# An antibody Fv against a Bacteroidota Rieske domain protein

The starting design was an antibody Fv that sat mainly on the loops of a Rieske domain-containing protein from Bacteroidota, with VH supplying most of the interface. All structures here were computed, and every change in binding is a prediction rather than a measurement.

Target, possibly one domain of the full protein: MGSKKYAWHKVAVGAAELQWTPGEIAEVEVDGKKICVARWQDQWFGFAHSCPHAGAPMTDAYVSGGCQVVCPVHHLKFNLKNGGRDVNGEGYTLRTYPVEVREDGIYVGMEEAGKGFFSKWF

Starting design: VH: QVQLVQSGGEVKKPGASVKVSCKASGYTFDYYLISWVRQAPGQGLEWMGWINPEHGVTNYEQKFQGRVTMTTDTSTGTAYMELRSLTSDDTAVYYCARLDLFKIGKKYAYGMDVWGQGTTVTVSS VL: DIQLTQSPDSLAVSLGERATINCKSSQSFLDSEEQERQLAWYQQKPGQPPKLLIYWASNRASGVPDRFSGSGSGTDFTLTISSLQAEDVAVYYCQQNNIDEMTFGGGTKVDIK

Structure prediction before any mutation:
């Protein structure tokens, strides 16, 4: 059973409304939080604005072969298909967010860890 | 206005722990590393480590490994530094600082561009 | 580990004259342009927290007077105050950022002669 629940936020009507960088990254905002999005082979990926190593802005990253995003400062590579694990096994994980393309727009999912259960008790 | 405000001074006995708070305002807390730096009386600056609030990733100076814990509460924009097993050598002013990343063309440089006012910790018997 | 050696330990300079502070690193990060100039300078006046003066070896932080300049790369770095003013009396620290470890120099006290 899927135990993860998401609060889905519409971030664009379509891809053309996004400001794509030369590295093929776009930045969106969800409740005041910056989130990066990228595409690879018609799949969409969301990920954290800051690099987990030392906080580099991932808006300035670039998409590379194998569905990877490359940090602009120290060039760590994070595989978007496996949840943002670094390619060289350095132990860093770039937080990822699910992205859904729906009929009316592009949505980013923000995880709700057990909200229904804990909200009932608080 | 970007500001870091630290908790008040503390007096501790050897063997105790201290936890210093650093409340950030005027910027998006999650986007910047928080560095902790201390300065013993009459001495220079000593880097202790940093924390990445967005990921919770920490990097501690080797001298403090095992004695220091840095945490954040992103809902309040507050960083914390706890130092355990205090000795008189830990008497110092403790600063938090925002570690900013400056873009220079295609390159980046780090700098601690906003500092807290400092928290004096005195360890004496 | 990176060691930063500042020289001199203290310096007395007449008002309006040039003050020169040196910082030497035990290591160079010449393998990457991002690392070769990862040196910052801080000013600390008595009873105050440090203040960022220079980042990237030579870039002045916002609000820093242009009499402050930094230079160098690799292992040898210099902070210059071209015309010392009374408010420049302080201790100056260099700091090199190897992102896994940040290292401060021992400081240089600048006084009016």
């Amino acid at each position: 059973m899927g135990s993860k629940k998401y609060a889905w936020h519409k971030v664009a009507v379509g891809a053309a409304e996004l400001q794509w960088t030369p590295g093929e990254i776009a930045e969106v905002e969800v409740d005041g939080k910056k989130i990066c999005v990228a595409r690879w082979q018609d799949q969409w990926f969301g990920f954290a604005h800051s690099c987990p190593h030392a906080g580099a802005p991932m808006t300035d990253a670039y998409v590379s072969g194998g569905c990877q995003v490359v940090c602009p400062v120290h060039h760590l590579k994070f595989n978007l298909k496996n949840g943002g694990r670094d390619v060289n096994g350095e132990g860093y994980t770039l937080r990822t967010y699910p992205v859904e393309v729906r009929e009316d727009g592009i949505y980013v999912g923000m995880e709700e860890a057990g909200k229904g259960f804990f909200s009932k008790w608080f | 206005q970007v500001q870091l405000v630290q908790s008040g001074g503390e007096v501790k006995k050897p063997g105790a722990s201290v936890k210093v708070s650093c409340k950030a305002s005027g910027y998006t807390f999650d986007y910047y590393l928080i560095s902790w730096v201390r300065q013993a009386p009459g001495q220079g600056l000593e880097w202790m480590g940093w924390i990445n609030p967005e990921h919770g990733v920490t990097n501690y100076e080797q001298k403090f490994q095992g004695r220091v814990t840095m945490t954040t509460d992103t809902s309040t924009g507050t960083a914390y530094m706890e130092l355990r097993s205090l000795t008189s050598d830990d008497t110092a002013v403790y600063y938090c600082a925002r570690l900013d990343l400056f873009k220079i063309g295609k390159k980046y440089a780090y700098g601690m561009d906003v500092w807290g006012q400092g928290t004096t910790v005195t360890v004496s018997s | 580990d990176i060691q930063l050696t500042q020289s001199p330990d203290s310096l007395a300079v007449s008002l309006g004259e040039r003050a020169t502070i040196n910082c030497k690193s035990s290591q160079s990060f010449l393998d990457s342009e991002e690392q070769e100039r990862q040196l910052a300078w801080y000013q600390q006046k008595p009873g105050q927290p440090p203040k960022l003066l220079i980042y990237w070896a030579s870039n002045r932080a916002s609000g820093v007077p242009d009499r402050f300049s930094g230079s160098g790369s690799g292992t040898d770095f210099t902070l210059t105050i071209s015309s010392l003013q009374a408010e420049d009396v302080a201790v100056y620290y260099c700091q090199q950022n190897n992102i896994d470890e940040m290292t401060f120099g021992g400081g240089t006290k600048v006084d009016i002669k």

Numbering runs sequentially along each chain, not by an antibody scheme. Binder residues are marked VH or VL, and unmarked residues belong to the target.

In CDR-H1, VH Tyr31 hydrogen-bonded to the backbone of Gly32 and Lys34. In CDR-H2, VH Asn52, Glu54 and His55 bonded to the backbone at Ser50 and Cys51. VH Leu33, Trp50 and Tyr110 gathered around Ala54, along with VL Ile99, which also touched His53 and His74. In CDR-H3, VH Leu101 lay against Ala56, while VH Lys103 and Tyr108 engaged Asp60.

Each mutant was built from, and compared with, the best design so far, called the incumbent.

## VL N97G

VL N97G was predicted to boost binding and became the incumbent. This CDR-L3 position had no persistent target contact as either asparagine or glycine. Nearby, VL Ile99 lost touch with His53, while VH Glu54 settled against Ser50. Glycine allows more backbone conformations and may have let the loop adjust, but the contacts did not explain the gain.

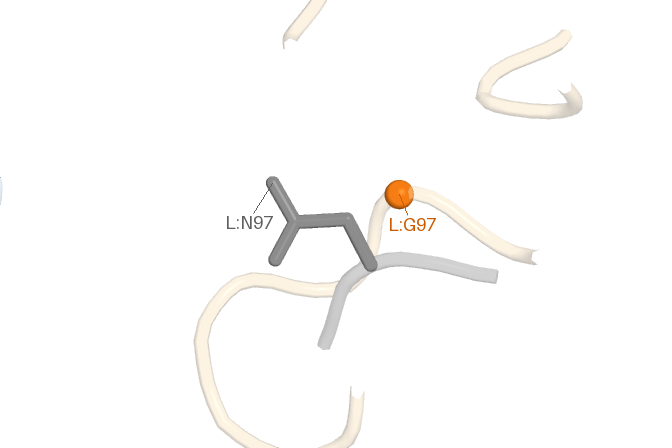
VL N97G, with no target residue near enough to draw; close-ups show the old side chain in gray, the new one in orange and target residues in blue. Throughout, dashed lines are the polar contacts of just the one model drawn; the text goes by what most predictions agree on, which may be fewer bonds.

## VH L33I/L99T and VL E36S/N59R

The combination of VH L33I/L99T and VL E36S/N59R was predicted to impair binding and was dropped. Only VH Leu33 had been in steady contact, against Ala54. Isoleucine branches closer to the backbone and might have fitted there less well, but the mutant could not be placed reliably, and any of the mutations could have been responsible.

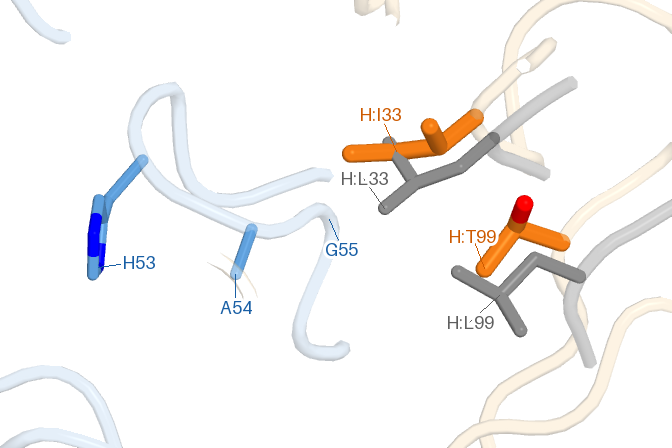
VH L33I/L99T with target His53, Ala54 and Gly55.

## VH Y108R/Y110F

VH Y108R/Y110F was predicted to diminish binding sharply. VH Tyr108 had rested against Pro57, Pro72 and Val73 while hydrogen-bonding to Asp60, and VH Tyr110 had bonded to the Ala54 backbone. Arginine could in principle pair with Asp60, but it lacks a ring to cover the nonpolar patch, and phenylalanine has no hydroxyl. With no dependable model of the complex, these explanations remained inferences.

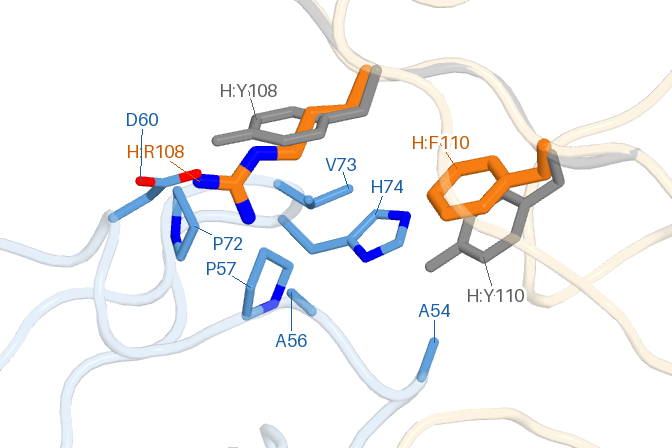
VH Y108R/Y110F, overlaid on the earlier design's pose, with target Ala54, Pro57, Asp60, Pro72, Val73 and His74.

## VH Y31W/N52F/E54T and VL I99M

Together, VH Y31W/N52F/E54T and VL I99M were predicted to be very harmful. The mutant's position on the target was uncertain. In the incumbent, VH Tyr31 and Asn52 bonded to the backbone of Lys34 and Cys51 respectively, VH Glu54 formed salt bridges with Lys33 and Arg95, and VL Ile99 touched Ala54 and His74. Removing a hydroxyl, an amide and a negative charge at once probably stripped away much of the polar attachment.

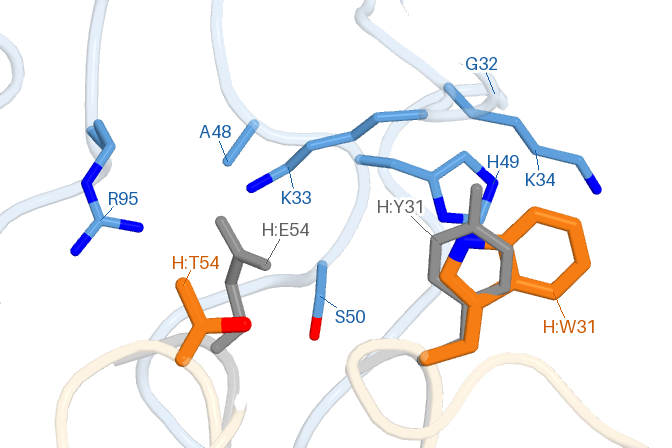
VH E54T/Y31W, overlaid on the earlier design's pose, with target Lys33, Lys34, Ser50 and Arg95.

## VH L33N/V57T

VH L33N/V57T was predicted to improve binding, and both mutations were carried forward. VH Asn33 kept the leucine's contact with Ala54 and added a hydrogen bond to the His53 backbone. In CDR-H2, VH Val57 had leaned on Tyr92, whereas the threonine bonded to the Pro52 backbone.

The neighbours shifted too. VH Trp50 moved from Ala54 to His53, VH Tyr31 reached His49 and VH Asn52 met Pro52, while VH His55 lost its bond to Ser50. Small polar side chains apparently suited the exposed backbone of this loop, although neither mutation was tried alone.

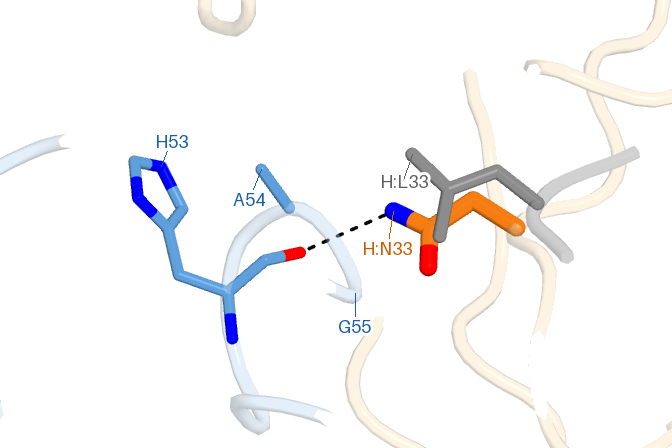
VH L33N with target His53, Ala54 and Gly55.

## VH Y31F

On its own, VH Y31F was predicted to be harmful, and the tyrosine stayed. The phenylalanine ring still lay against Lys34 and His49, but the hydrogen bond to the Lys34 backbone was gone. VL Glu34 also lost contact with His74. Since the side chains differ only by a hydroxyl, this was the most direct evidence that the position needed a hydrogen-bonding group as well as a ring.

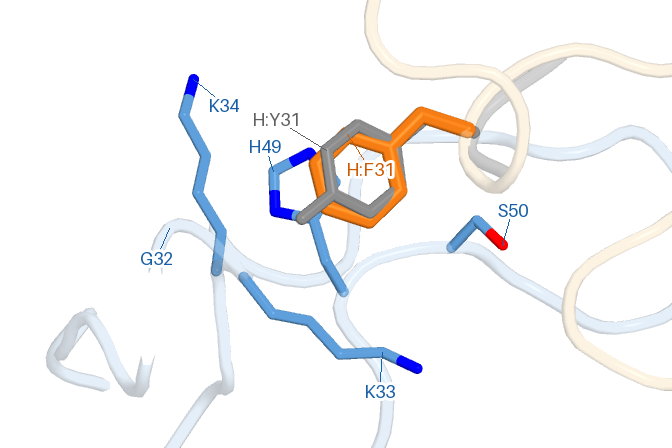
VH Y31F with target Gly32, Lys33, Lys34, His49 and Ser50.

## VH Y31V/N33D/E54D/L101R

For VH Y31V/N33D/E54D/L101R, binding was predicted to diminish greatly. No trustworthy pose emerged, so the possible causes came from chemistry alone. Valine removed the ring and hydroxyl beside Lys34. Unlike VH Asn33, aspartate could not donate a side-chain hydrogen bond to the His53 backbone. VH Asp54 kept its charge but had less reach toward Lys33 and Ser50, and VH Arg101 put a charge where leucine had met the nonpolar Ala56.

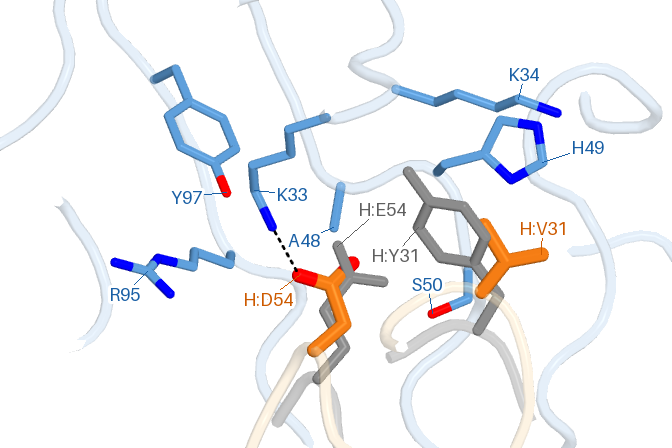
VH E54D/Y31V with target Lys33, Lys34, His49, Ser50 and Arg95.

## VH W50L/E54K/L101V/Y108S

VH W50L/E54K/L101V/Y108S was predicted to impair binding severely. It shrank the side chains that had covered His53 (VH Trp50), Ala56 (VH Leu101) and the patch around Pro72 and Val73 (VH Tyr108). It also reversed the charge of VH Glu54 beside Lys33. Lost surface and electrostatic repulsion were both plausible causes, but the mutant's placement was too doubtful to show either.

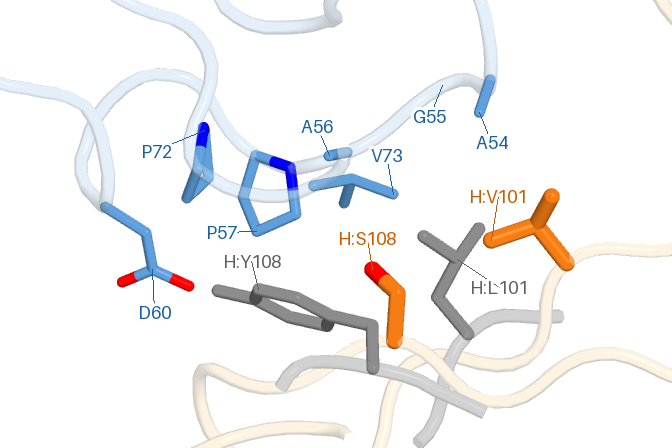
VH Y108S/L101V with target Ala56, Pro57, Asp60, Pro72 and Val73.

## VH G105D/Y110L and VL E33T/E34D

VH G105D/Y110L with VL E33T/E34D was predicted to be helpful, and this mutant became the incumbent. None of the new side chains held a steady contact with the target. VH Tyr110 had been touching Ala54 and His74, and VL Glu34 had been touching His74, while the other mutated positions were already free. VH Tyr108 also slipped away from Pro57. These losses did not account for the gain, which may have come from changes in loop shape.

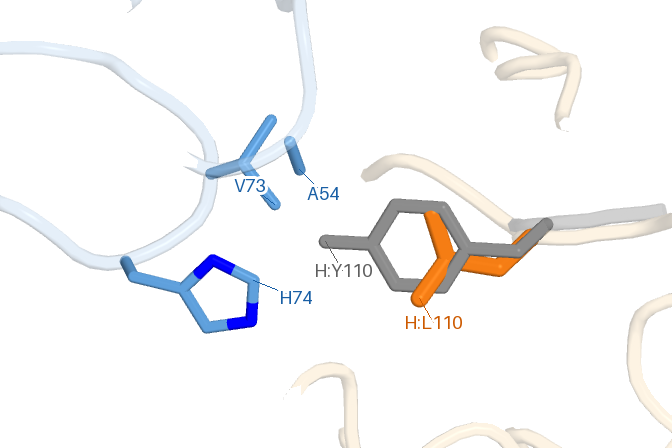
VH Y110L with target Ala54, Val73 and His74.

## VL L30S

VL L30S was predicted to be harmless, with binding about unchanged, and was not kept. Neither leucine nor serine at this CDR-L1 position engaged the target consistently, which fitted the neutral result.

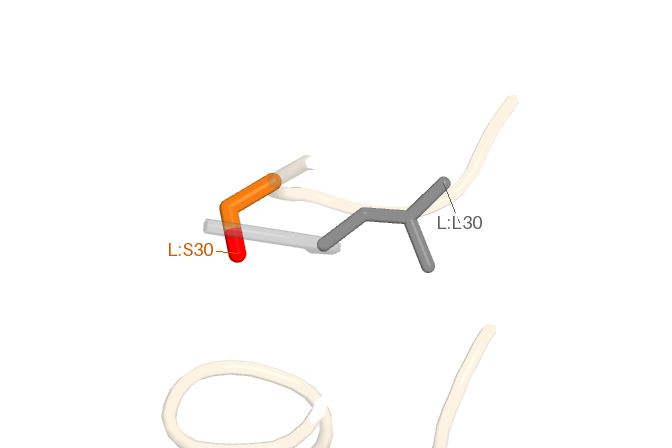
VL L30S, with no target residue near enough to draw.

## VH Y31F/K103Y

Pairing VH Y31F with VH K103Y was predicted to diminish binding steeply. The first again removed the hydroxyl that bonded to Lys34, and the second removed the charge that paired with Asp60. The complex could no longer be modelled with confidence. The drop exceeded that for VH Y31F alone, suggesting a role for the salt bridge, although the incumbent had changed in between.

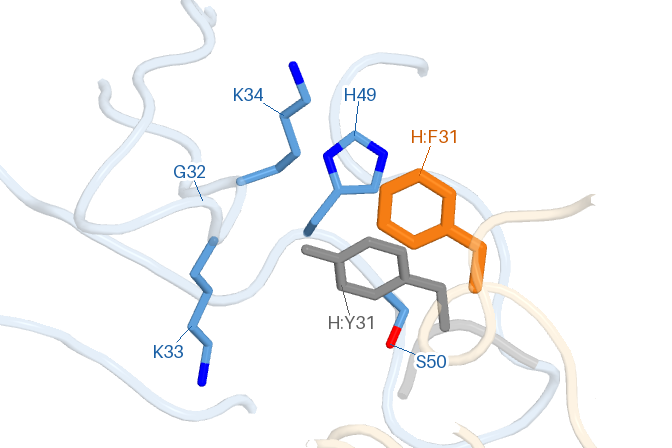
VH Y31F with target Gly32, Lys33, Lys34, His49 and Ser50.

## VH L110Y/M112L

VH L110Y/M112L was predicted to leave binding much as it was, so the incumbent stood. Where leucine had made no lasting contact, the restored VH Tyr110 touched Ala54 and Val73 and hydrogen-bonded to His74. VH position 112 stayed off the interface. The added contacts brought no evident benefit, so the tyrosine appeared dispensable, unless VH M112L masked a gain.

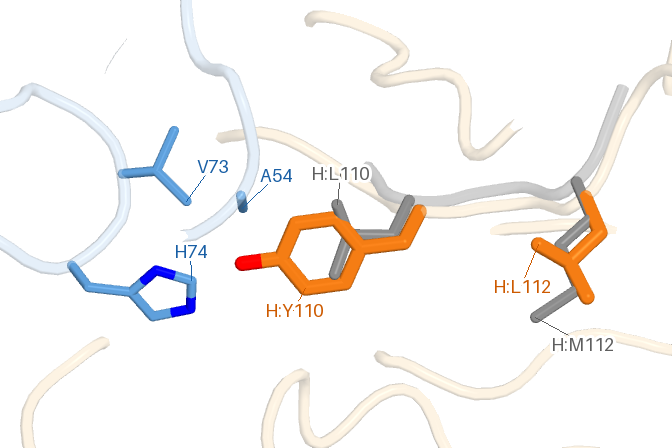
VH L110Y/M112L with target Ala54, Val73 and His74.

## VH D30E/Y31N

A large loss of binding was predicted for VH D30E/Y31N. VH Asp30 had formed a salt bridge with Lys33, but the longer glutamate only grazed Lys33 and Ser50. VH Asn31 lost the tyrosine's hold on Lys34 and merely brushed His49, Ser50 and Gly55.

VH Glu54 gave up its hydrogen bonds to Ser50 while gaining a salt bridge with Arg95, and VH Tyr108 returned to Pro57. These gains evidently did not compensate. Retaining charge and polarity in CDR-H1 seemed insufficient without the right length and shape.

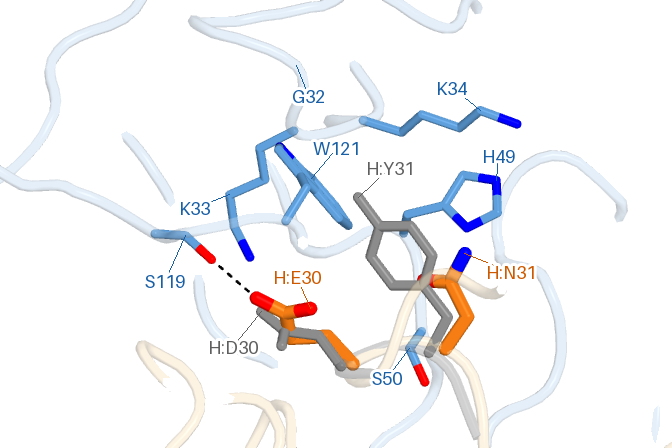
VH Y31N/D30E with target Gly32, Lys33, Lys34, His49 and Ser50.

## VH Y31F/L101Y/K103D and VL I99E

VH Y31F/L101Y/K103D plus VL I99E was predicted to be strongly harmful. Besides losing the hydroxyl near Lys34, it placed a bulkier ring where VH Leu101 had fitted against Ala56 and Val73. It also swapped the positive partner of Asp60 for a negative one and introduced a charge where VL Ile99 had nestled among His53, Ala54 and His74. No reliable binding mode was found, and the effects could not be separated.

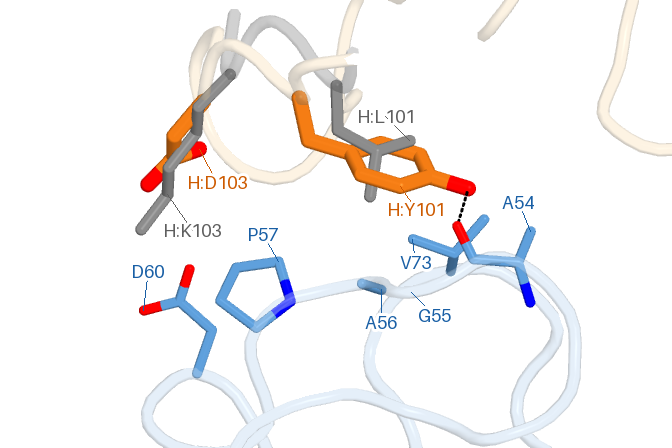
VH L101Y/K103D with target Ala56, Pro57, Asp60 and Val73.

## VH Y31W/N33I/E54K and VL D100G

With VH Y31W/N33I/E54K and VL D100G, the prediction was heavily impaired binding. The original side chains had all made polar contacts: VH Tyr31 with Lys34, VH Glu54 with Lys33 and Ser50, and both VH Asn33 and VL Asp100 with His53. The replacements probably disrupted this network, and the new lysine may have repelled Lys33, though the mutant's pose was unresolved.

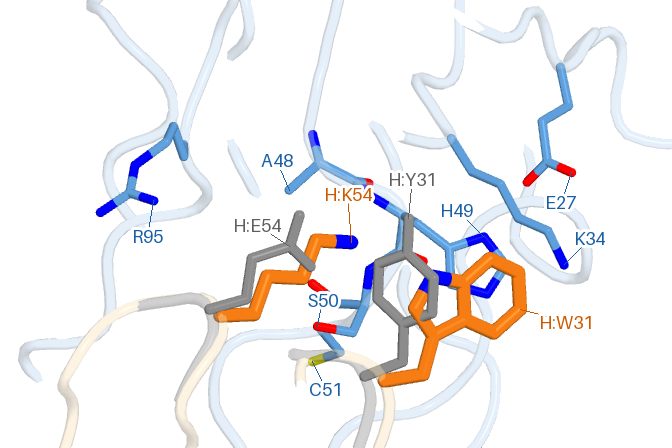
VH Y31W/E54K, overlaid on the earlier design's pose, with target Lys34, His49, Ser50 and Arg95.

## The resulting design

The best design carried VH L33N/V57T/G105D/Y110L and VL E33T/E34D/N97G. It was predicted to bind far better than the starting design, and its modelled interface was moderately confident.

Final design: VH: QVQLVQSGGEVKKPGASVKVSCKASGYTFDYYNISWVRQAPGQGLEWMGWINPEHGTTNYEQKFQGRVTMTTDTSTGTAYMELRSLTSDDTAVYYCARLDLFKIDKKYALGMDVWGQGTTVTVSS VL: DIQLTQSPDSLAVSLGERATINCKSSQSFLDSTDQERQLAWYQQKPGQPPKLLIYWASNRASGVPDRFSGSGSGTDFTLTISSLQAEDVAVYYCQQGNIDEMTFGGGTKVDIK

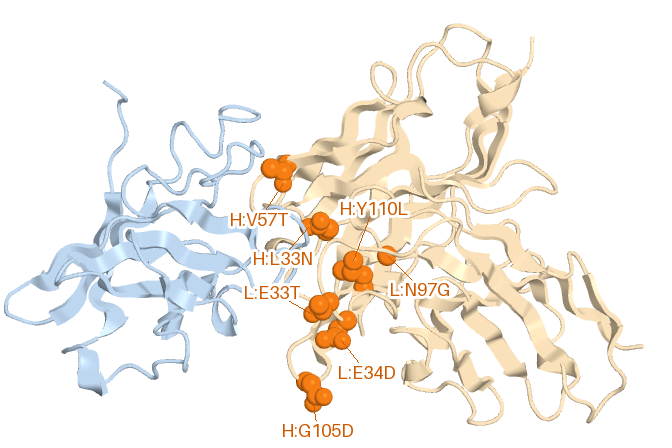
The final complex, with the target in pale blue, the binder in pale orange and side chains that differ from the start as orange spheres.

## What the target wanted

The predictions favored hydrogen bonds to the target's exposed backbone. Tyrosine at VH 31 had the clearest support, with its ring against Lys34 and His49 and its hydroxyl reaching the Lys34 backbone. Small, neutral, polar side chains suited Cys51 through His53, namely asparagine at VH 33 and 52 and threonine at VH 57.

Charges in the favored design were complementary, with VH Asp30 and Glu54 facing Lys33 and VH Lys103 facing Asp60. Aromatic and aliphatic side chains covered the rest: VH Trp50 and VL Ile99 at His53, where VL Asp100 added a hydrogen bond, VH His55 at Pro52 and Leu94, and VH Leu101 and Tyr108 around Val73. Evidence for these positions came from combined mutations or modelled contacts alone.

The predictions argued against replacing VH Tyr31 and, less directly, against reversing the paired charges, altering the length of those acidic side chains, or shrinking or charging the nonpolar contacts. Extra contact at VH 110 showed no clear advantage.